# Tuning a minibinder against a GntR family regulator

The target is a GntR family transcriptional regulator from Micromonospora, possibly just one domain of it, and the binder is a 72-residue minibinder. Every structure and binding outcome here is computed rather than measured.

Target sequence: MIDFRAERAVYQQLADLLREEIASGRIGPGELLPSSKRLEQEHGVSRETVRRALAVLRGEGLIVTEPSYGTRVRVAEERKRVSVPRGASVISRPATAAEREQLDIPLGGHVLVVMVGGRVRGPVHAADRTELTTA

Starting design: DLEFYINLLIKKQNEYEYYLDRYQRRQRGEDDGDDGLDDDDLEYILEIYRRDIRELRREVRRQQRELRRHHQ

Backbone model:
Amino acid sequence: MIDFRAERAVYQQLADLLREEIASGRIGPGELLPSSKRLEQEHGVSRETVRRALAVLRGEGLIVTEPSYGTRVRVAEERKRVSVPRGASVISRPATAAEREQLDIPLGGHVLVVMVGGRVRGPVHAADRTELTTA
Amino acid sequence: DLEFYINLLIKKQNEYEYYLDRYQRRQRGEDDGDDGLDDDDLEYILEIYRRDIRELRREVRRQQRELRRHHQ
Repeated sequence: MIDFRAERAVYQQLADLLREEIASGRIGPGELLPSSKRLEQEHGVSRETVRRALAVLRGEGLIVTEPSYGTRVRVAEERKRVSVPRGASVISRPATAAEREQLDIPLGGHVLVVMVGGRVRGPVHAADRTELTTA
Repeated sequence: DLEFYINLLIKKQNEYEYYLDRYQRRQRGEDDGDDGLDDDDLEYILEIYRRDIRELRREVRRQQRELRRHHQ
């Protein structure tokens, strides 16, 4: 239930509701999400609110949008473990077109970039298939 | 390498034109033949393609300059 009087933004509340449906399995792995129009109608929210909520879920790696696939719950994959050097920081950013092609990352997918001393160290990693470990 | 980026650019341009045509036909009320992509999906995909094409064009130009420097 979305509370239009709450401090938490409406798009964040919608993302929370959808995240819960995914976590509970009510929308299962590989299953289509309801259309944006359906979500607007069911929750009484604007199109922009739906777009922002879906952007949150895409950034978290919970849903995937592809041309011949639609918008679906991501199917979990085994994570590759990557050791992070001491003194490193890690940032997340949207993948470039080349990175998506080379790493088989869906549209809107992110990469993790390991930084040491303000410089990139090593290759980038697919965020949704990578587990970082400390050295 | 340059060939990789050129081929990827061509691929993205072709895909973009395909989905742009479908979007424009849908906006005119014509049947575009797509199952499973709503208007927001198409708009999202087109936005990503536009960004990709701009980025790849810049990278192709960068790779071309690198090749000239190595052949001097």

The binder has two helices joined by a loop. On the first helix, Phe4, Leu8 and Lys11 meet the target helix carrying Ala98, Glu101 and Gln102. In the loop, Leu37 rests against target Pro67 and Gly70. The second helix starts with acidic residues near target Arg47, lays Tyr44 and Ile45 against target Thr65, and continues to target Ala97 and Arg100.

Each variant is built on the best design so far, called the parent, and compared with it. Residues belong to the binder unless marked as the target's.

## Leu8 to Val and Leu37 to Phe

Does this pair strengthen, weaken or preserve predicted binding?

Result: It weakens it, by this estimate.

Leu8 packs against target Ala98 and Glu101, whereas the shorter Val only grazes Glu101. Phe37 keeps the loop's contacts with target Pro67 and Gly70 and adds Ser68. Lost packing at position 8 is a plausible cause, though either replacement could be responsible.

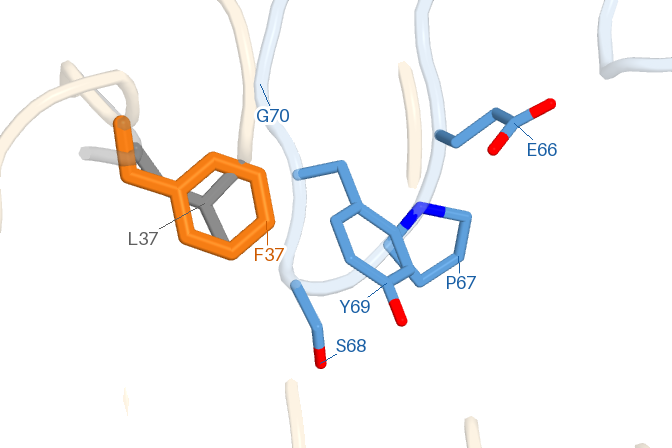
Leu37 to Phe beside target residues Glu66 to Gly70, with the old side chain gray, the new one orange and the target's residues blue. Throughout, dashed lines are the polar contacts of just the one model drawn; the discussion ignores those that don't recur across predictions.

## Phe4 to Arg

Does Arg at position 4 cost anything in binding?

Result: Yes, some predicted binding is lost.

The Phe ring lies against target Glu101 and Gln102. Arg merely brushes target Ala98 and Gln102, and forms no salt bridge with Glu101. This patch seems to suit a broad nonpolar face better than a flexible, charged chain.

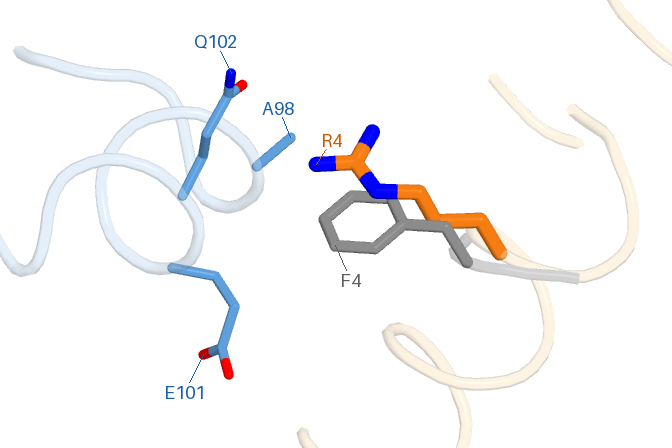
Phe4 to Arg, with target Ala98, Glu101 and Gln102.

## Glu43 to Asp and Leu56 to Arg

With these replacements, would the binder hold on more firmly?

Result: No, it is predicted to hold far less firmly.

In the parent, Glu43 forms a salt bridge with target Arg47, and Leu56 packs on target Ala97. The variant has no reliable modelled pose, so its contacts cannot be read. Asp shortens the acid's reach and Arg puts a bulky charge at a nonpolar contact, and either might contribute.

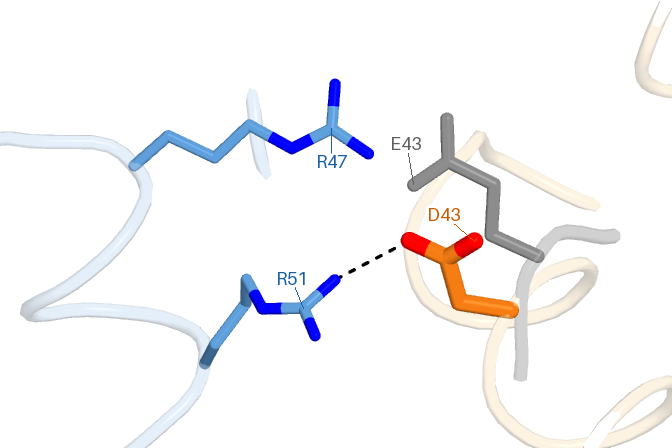
Glu43 to Asp, with target Arg47 and Arg51.

## Glu43 to Ile

How does the Ile43 variant stack up against the parent?

Result: Roughly level in predicted binding.

Ile gives up the salt bridge and makes only glancing contact with target Arg47, so that bridge appears dispensable. This casts suspicion on Arg56 in the previous variant, although Asp43 could have a drawback of its own.

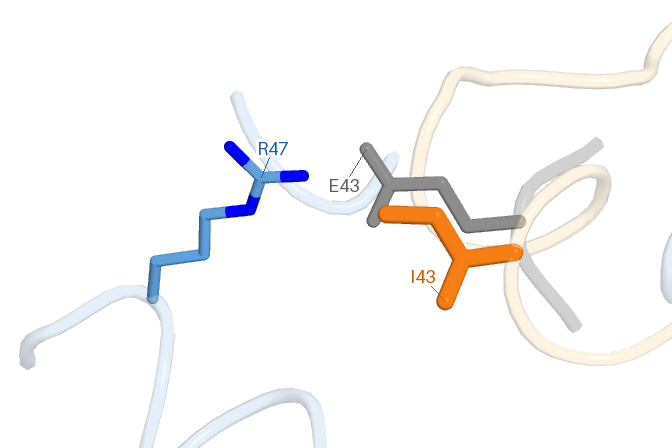
Glu43 to Ile, with target Arg47.

## Asp38 to Leu and Leu56 to Thr

If both replacements were made, would binding suffer?

Result: Yes, the prediction is that it would.

Asp38 hydrogen bonds to the backbone of target Ser36. Leu cannot do that with its side chain, and instead packs on target Ser36 and Leu54. Meanwhile, the smaller Thr56 scarcely reaches target Ala97. Either loss could matter, and a new salt bridge from Asp41 to target Arg58 does not rescue the variant.

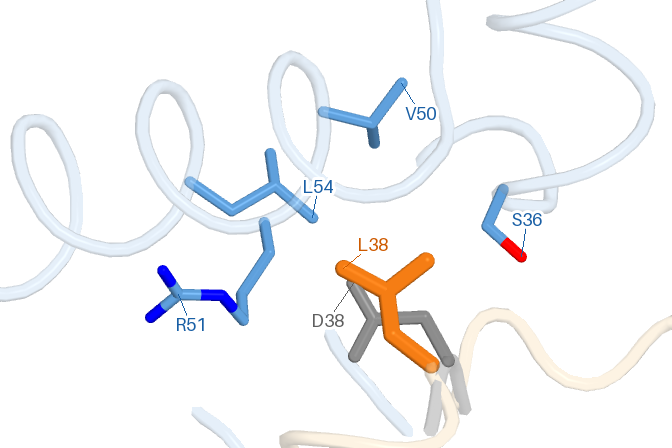
Asp38 to Leu, with the old binder laid onto the new pose, near target Ser36, Val50, Arg51 and Leu54.

## Leu37 to Asn

What is the best estimate for Asn37: stronger, weaker or unchanged binding?

Result: Stronger, by this estimate, and the variant becomes the parent.

Leu offers only packing, against target Pro67 and Gly70. Asn keeps the Pro67 contact and adds hydrogen bonds to the backbone of target Glu66 and Ser68. Exposed backbone needs polar partners, which probably explains why a small amide suits this spot.

Phe4 also slips off target Glu101. It does the same in earlier variants predicted to be level or weaker, so that contact is a poor guide.

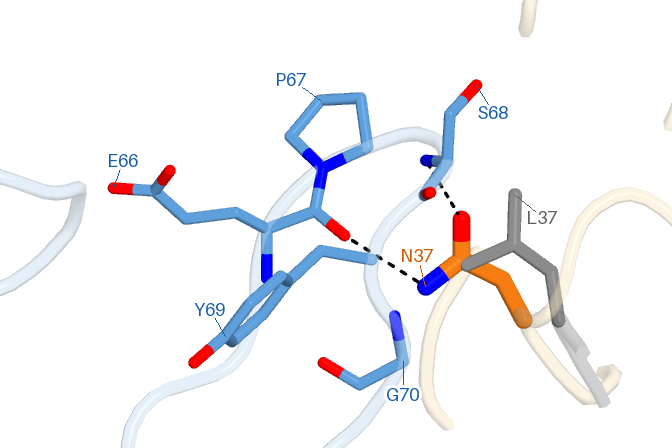
Leu37 to Asn, with target residues Glu66 to Gly70.

## Phe4 to Leu and Asp39 to Glu

Do these replacements come at a cost in binding?

Result: Yes, computed binding falls.

In this parent, Phe4 packs on target Ala98 and Gln102, while Leu makes no lasting contact. Glu39 reaches target Arg47 for a salt bridge that Asp39 lacks. Taken with the Arg4 result, losing the ring is the likelier cause, though this pair does not isolate it.

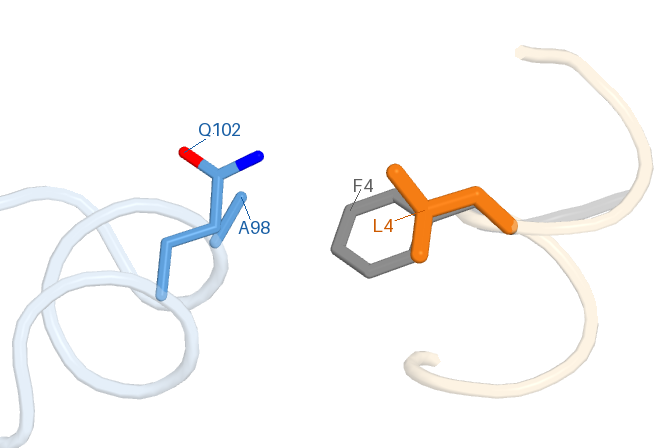
Phe4 to Leu, with target Ala98 and Gln102.

## Asp32 to Val and Asp40 to Glu

Would this pair give the binder a firmer grip?

Result: Yes, a firmer one in the model, and both replacements carry forward.

Asp40 hydrogen bonds to target Ser36 and pairs with target Arg47, but also sits near a like charge, the target's own Glu40. The longer Glu pairs with target Arg58 instead, packs on target Ser36, Arg51 and Leu54, and avoids that repulsion. Elsewhere, Tyr19 gains a hydrogen bond to target Ser68, and Gly36 a backbone bond to target Gly70.

Neither Asp32 nor Val32 has a steady contact. Position 40 therefore offers the more visible explanation, but the credit belongs to the pair.

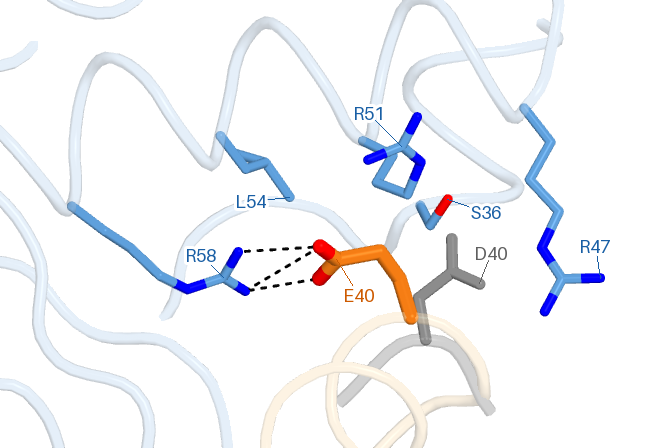
Asp40 to Glu, with target Ser36, Arg47, Arg51, Leu54 and Arg58.

## Gln13 to Ile and Asp41 to Ala

Where does this variant stand against the parent?

Result: About even in predicted binding, so the parent stays.

Position 13 has no regular contact with either side chain. Asp41 packs on target Thr65 and Gly70 and hydrogen bonds to target Thr71, while Ala only skims the two threonines. Ile45 also loses target Leu107. Asp41 seems less important than its contacts suggest, unless Ile13 compensates.

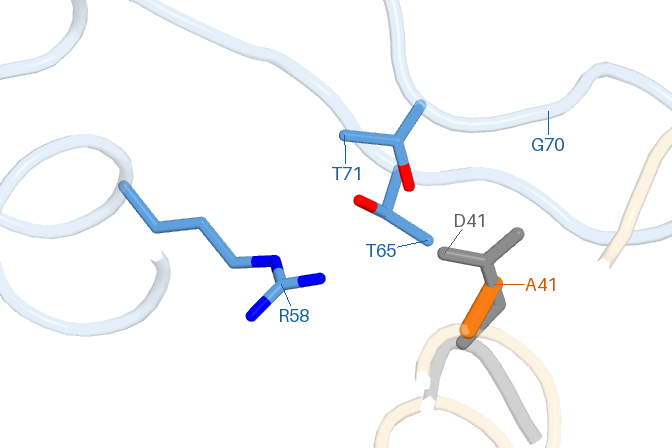
Asp41 to Ala, with target Arg58, Thr65, Gly70 and Thr71.

## Glu15 to Leu and Arg54 to Gln

Would binding suffer with these replacements?

Result: No, it is predicted to improve, and this variant becomes the parent.

Neither position touches the target consistently, before or after, so contacts do not explain the gain. Leu favors helices and might steady the first one, but that is conjecture, and Gln54 could equally contribute.

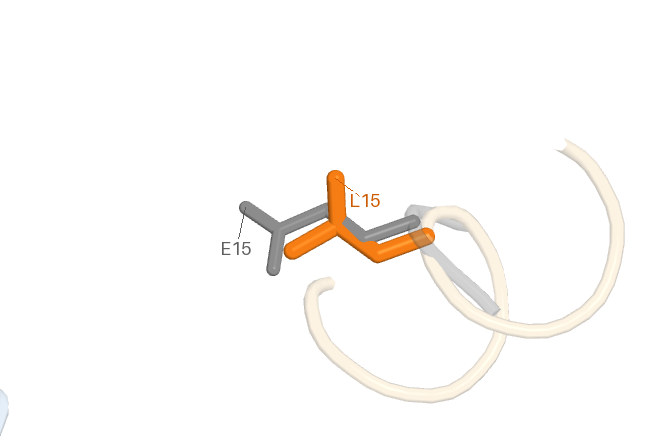
Glu15 to Leu, with no target residue close enough to be drawn.

## Asp34 to Thr and Asp35 to Gly

Do these loop replacements strengthen, weaken or preserve binding?

Result: They preserve it, by this estimate, and the parent is kept.

Thr34 grazes target Ser68, where Asp34 has no stable contact. Asp35 lightly touches target Ser68 and Tyr69, and Gly does likewise while also brushing target Gly70. The Gly36 backbone bond goes, and Asp41 gains a salt bridge to target Arg58. Both loop acids appear peripheral.

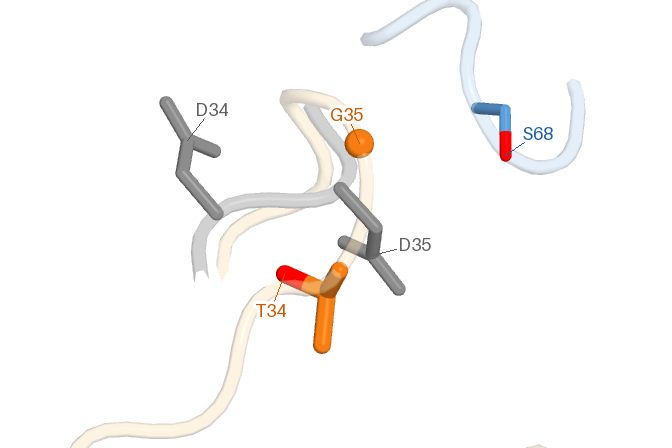
Asp35 to Gly and Asp34 to Thr, with target Ser68.

## Arg26 to Met and Asp35 to Gly

Is any binding given up with this pair?

Result: No, predicted binding holds, and the parent is unchanged.

Position 26 makes no sustained contact as Arg or Met. Gly35 again adds target Gly70 to faint contacts with Ser68 and Tyr69, and Asp41 again pairs with target Arg58. Neither removed charge has a partner on the target, which may be why little changes.

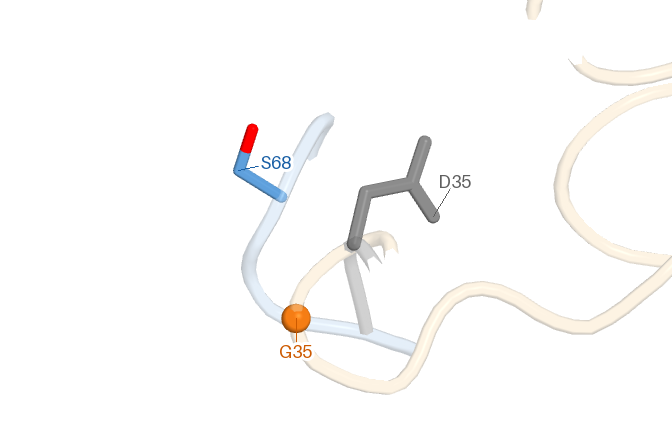
Asp35 to Gly, with target Ser68.

## Asp35 to Gly and Asp41 to Ala

Would the binder hold more tightly with both replacements?

Result: No, it is expected to hold about as tightly, so neither is kept.

Gly35 loses even the light contacts of Asp35, Ala41 gives up the hydrogen bond to target Thr71, and the Gly36 backbone bond disappears. Ala41 is now tolerated with different companions, strengthening the case that the acid is optional.

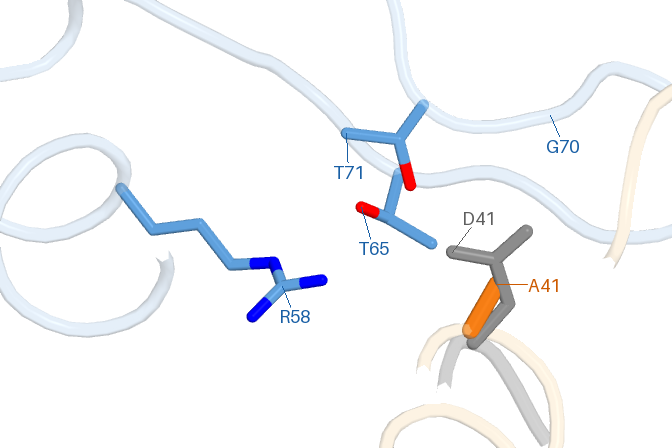
Asp41 to Ala, with target Arg58, Thr65, Gly70 and Thr71.

## Tyr5 to Phe and Asp35 to Asn

How does this variant compare with the parent?

Result: Roughly level in the prediction, and the parent remains.

Position 5 just reaches target Ala98 with or without its hydroxyl. Asn35 skims target Ser68 and Tyr69 as Asp does. These are conservative replacements at the rim, apparently with little to gain or lose.

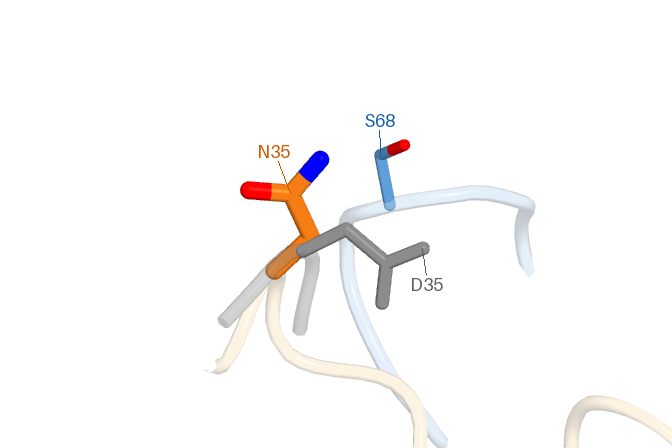
Asp35 to Asn, with target Ser68.

## Leu8 to Ile and Asp41 to Gln

Would making this pair hurt binding?

Result: Yes, modelled binding suffers.

Gln41 keeps Asp's packing on target Thr65 and Gly70 and its hydrogen bond to target Thr71. Ile8 keeps target Ala98 but loses Glu101. Like Val, Ile branches close to the backbone, so position 8 may need Leu's shape. However, neither is tested alone, and Gln41 could have a hidden cost.

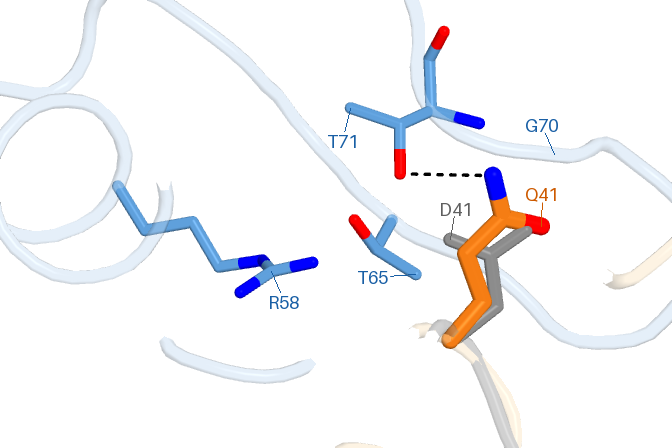
Asp41 to Gln, with target Arg58, Thr65, Gly70 and Thr71.

## Leu15 to Glu and Glu40 to Asp

Does restoring these starting residues strengthen, weaken or preserve binding?

Result: It weakens it, by this estimate.

Position 15 still has no steady contact. Asp40 abandons target Arg58 for salt bridges with target Arg47 and Arg51 and a hydrogen bond to target Ser36, while Gly36 and Asp41 lose hold of target Gly70. Which arginine the acid reaches may matter more than how many, although Glu15 could also explain the drop.

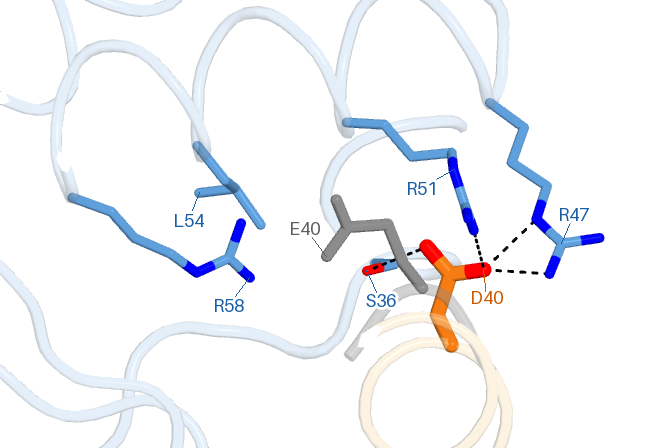
Glu40 to Asp, with target Ser36, Arg47, Arg51, Leu54 and Arg58.

## Arg26 to Met

Does Met26 on its own cost any binding?

Result: No, computed binding holds, and the parent is retained.

Neither side chain engages the target steadily. Asp41 gains the salt bridge to target Arg58, and both it and Gly36 lose target Gly70. These contacts seem able to shift with little consequence.

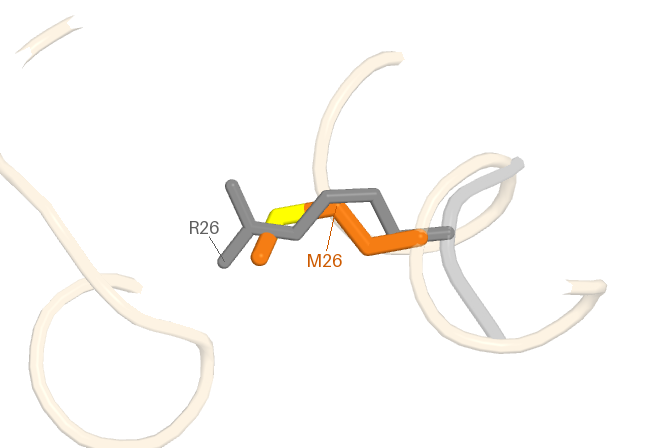
Arg26 to Met, with no target residue near enough to be drawn.

## What this target wants from a binder

The best design is the variant that introduces Leu15 and Gln54, and it also inherits Val32, Asn37 and Glu40. It is predicted to bind far better than the starting design, with a confidently modelled interface.

Final design: DLEFYINLLIKKQNLYEYYLDRYQRRQRGEDVGDDGNDDEDLEYILEIYRRDIQELRREVRRQQRELRRHHQ

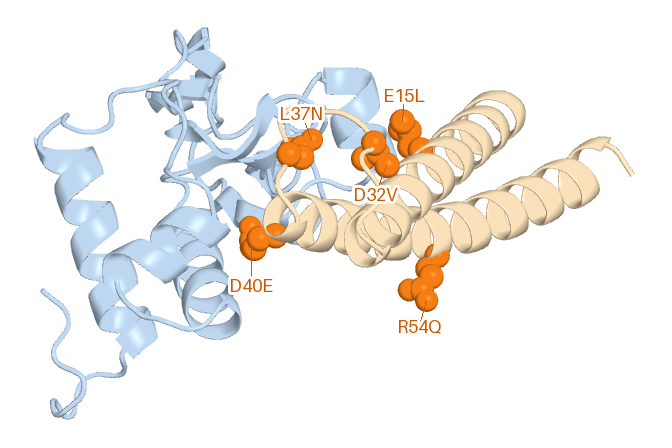
The whole final complex, with the target pale blue, the binder pale orange and the side chains that differ from the start as orange spheres.

The predictions favor nonpolar packing around target Ala97 to Gln102, with an aromatic ring at position 4 and Leu at 8 and 56. In the loop, they favor Asn37, which bonds to the backbone on either side of target Pro67. Support is clearest for Phe4 and Asn37, where single replacements isolate the effect.

Paired replacements point to Asp38 for the backbone of target Ser36, and to Glu40, an acid long enough to reach target Arg58. Val32, Leu15 and Gln54 accompany predicted gains without lasting contacts of their own.

Tyr19, Tyr44, Ile45 and Ile48 supply further packing, while Lys11 and Asp52 form salt bridges with target Glu101 and Arg100, but none of these is tested. Positions 26, 34 and 35 look permissive, and Ala41 and Ile43 are tolerated.

The predictions argue against Arg at position 4. Less directly, they discourage Leu at 4, Val or Ile at 8, a nonpolar side chain at 38, and Thr or especially Arg at 56. An added salt bridge alone is no guarantee of better predicted binding.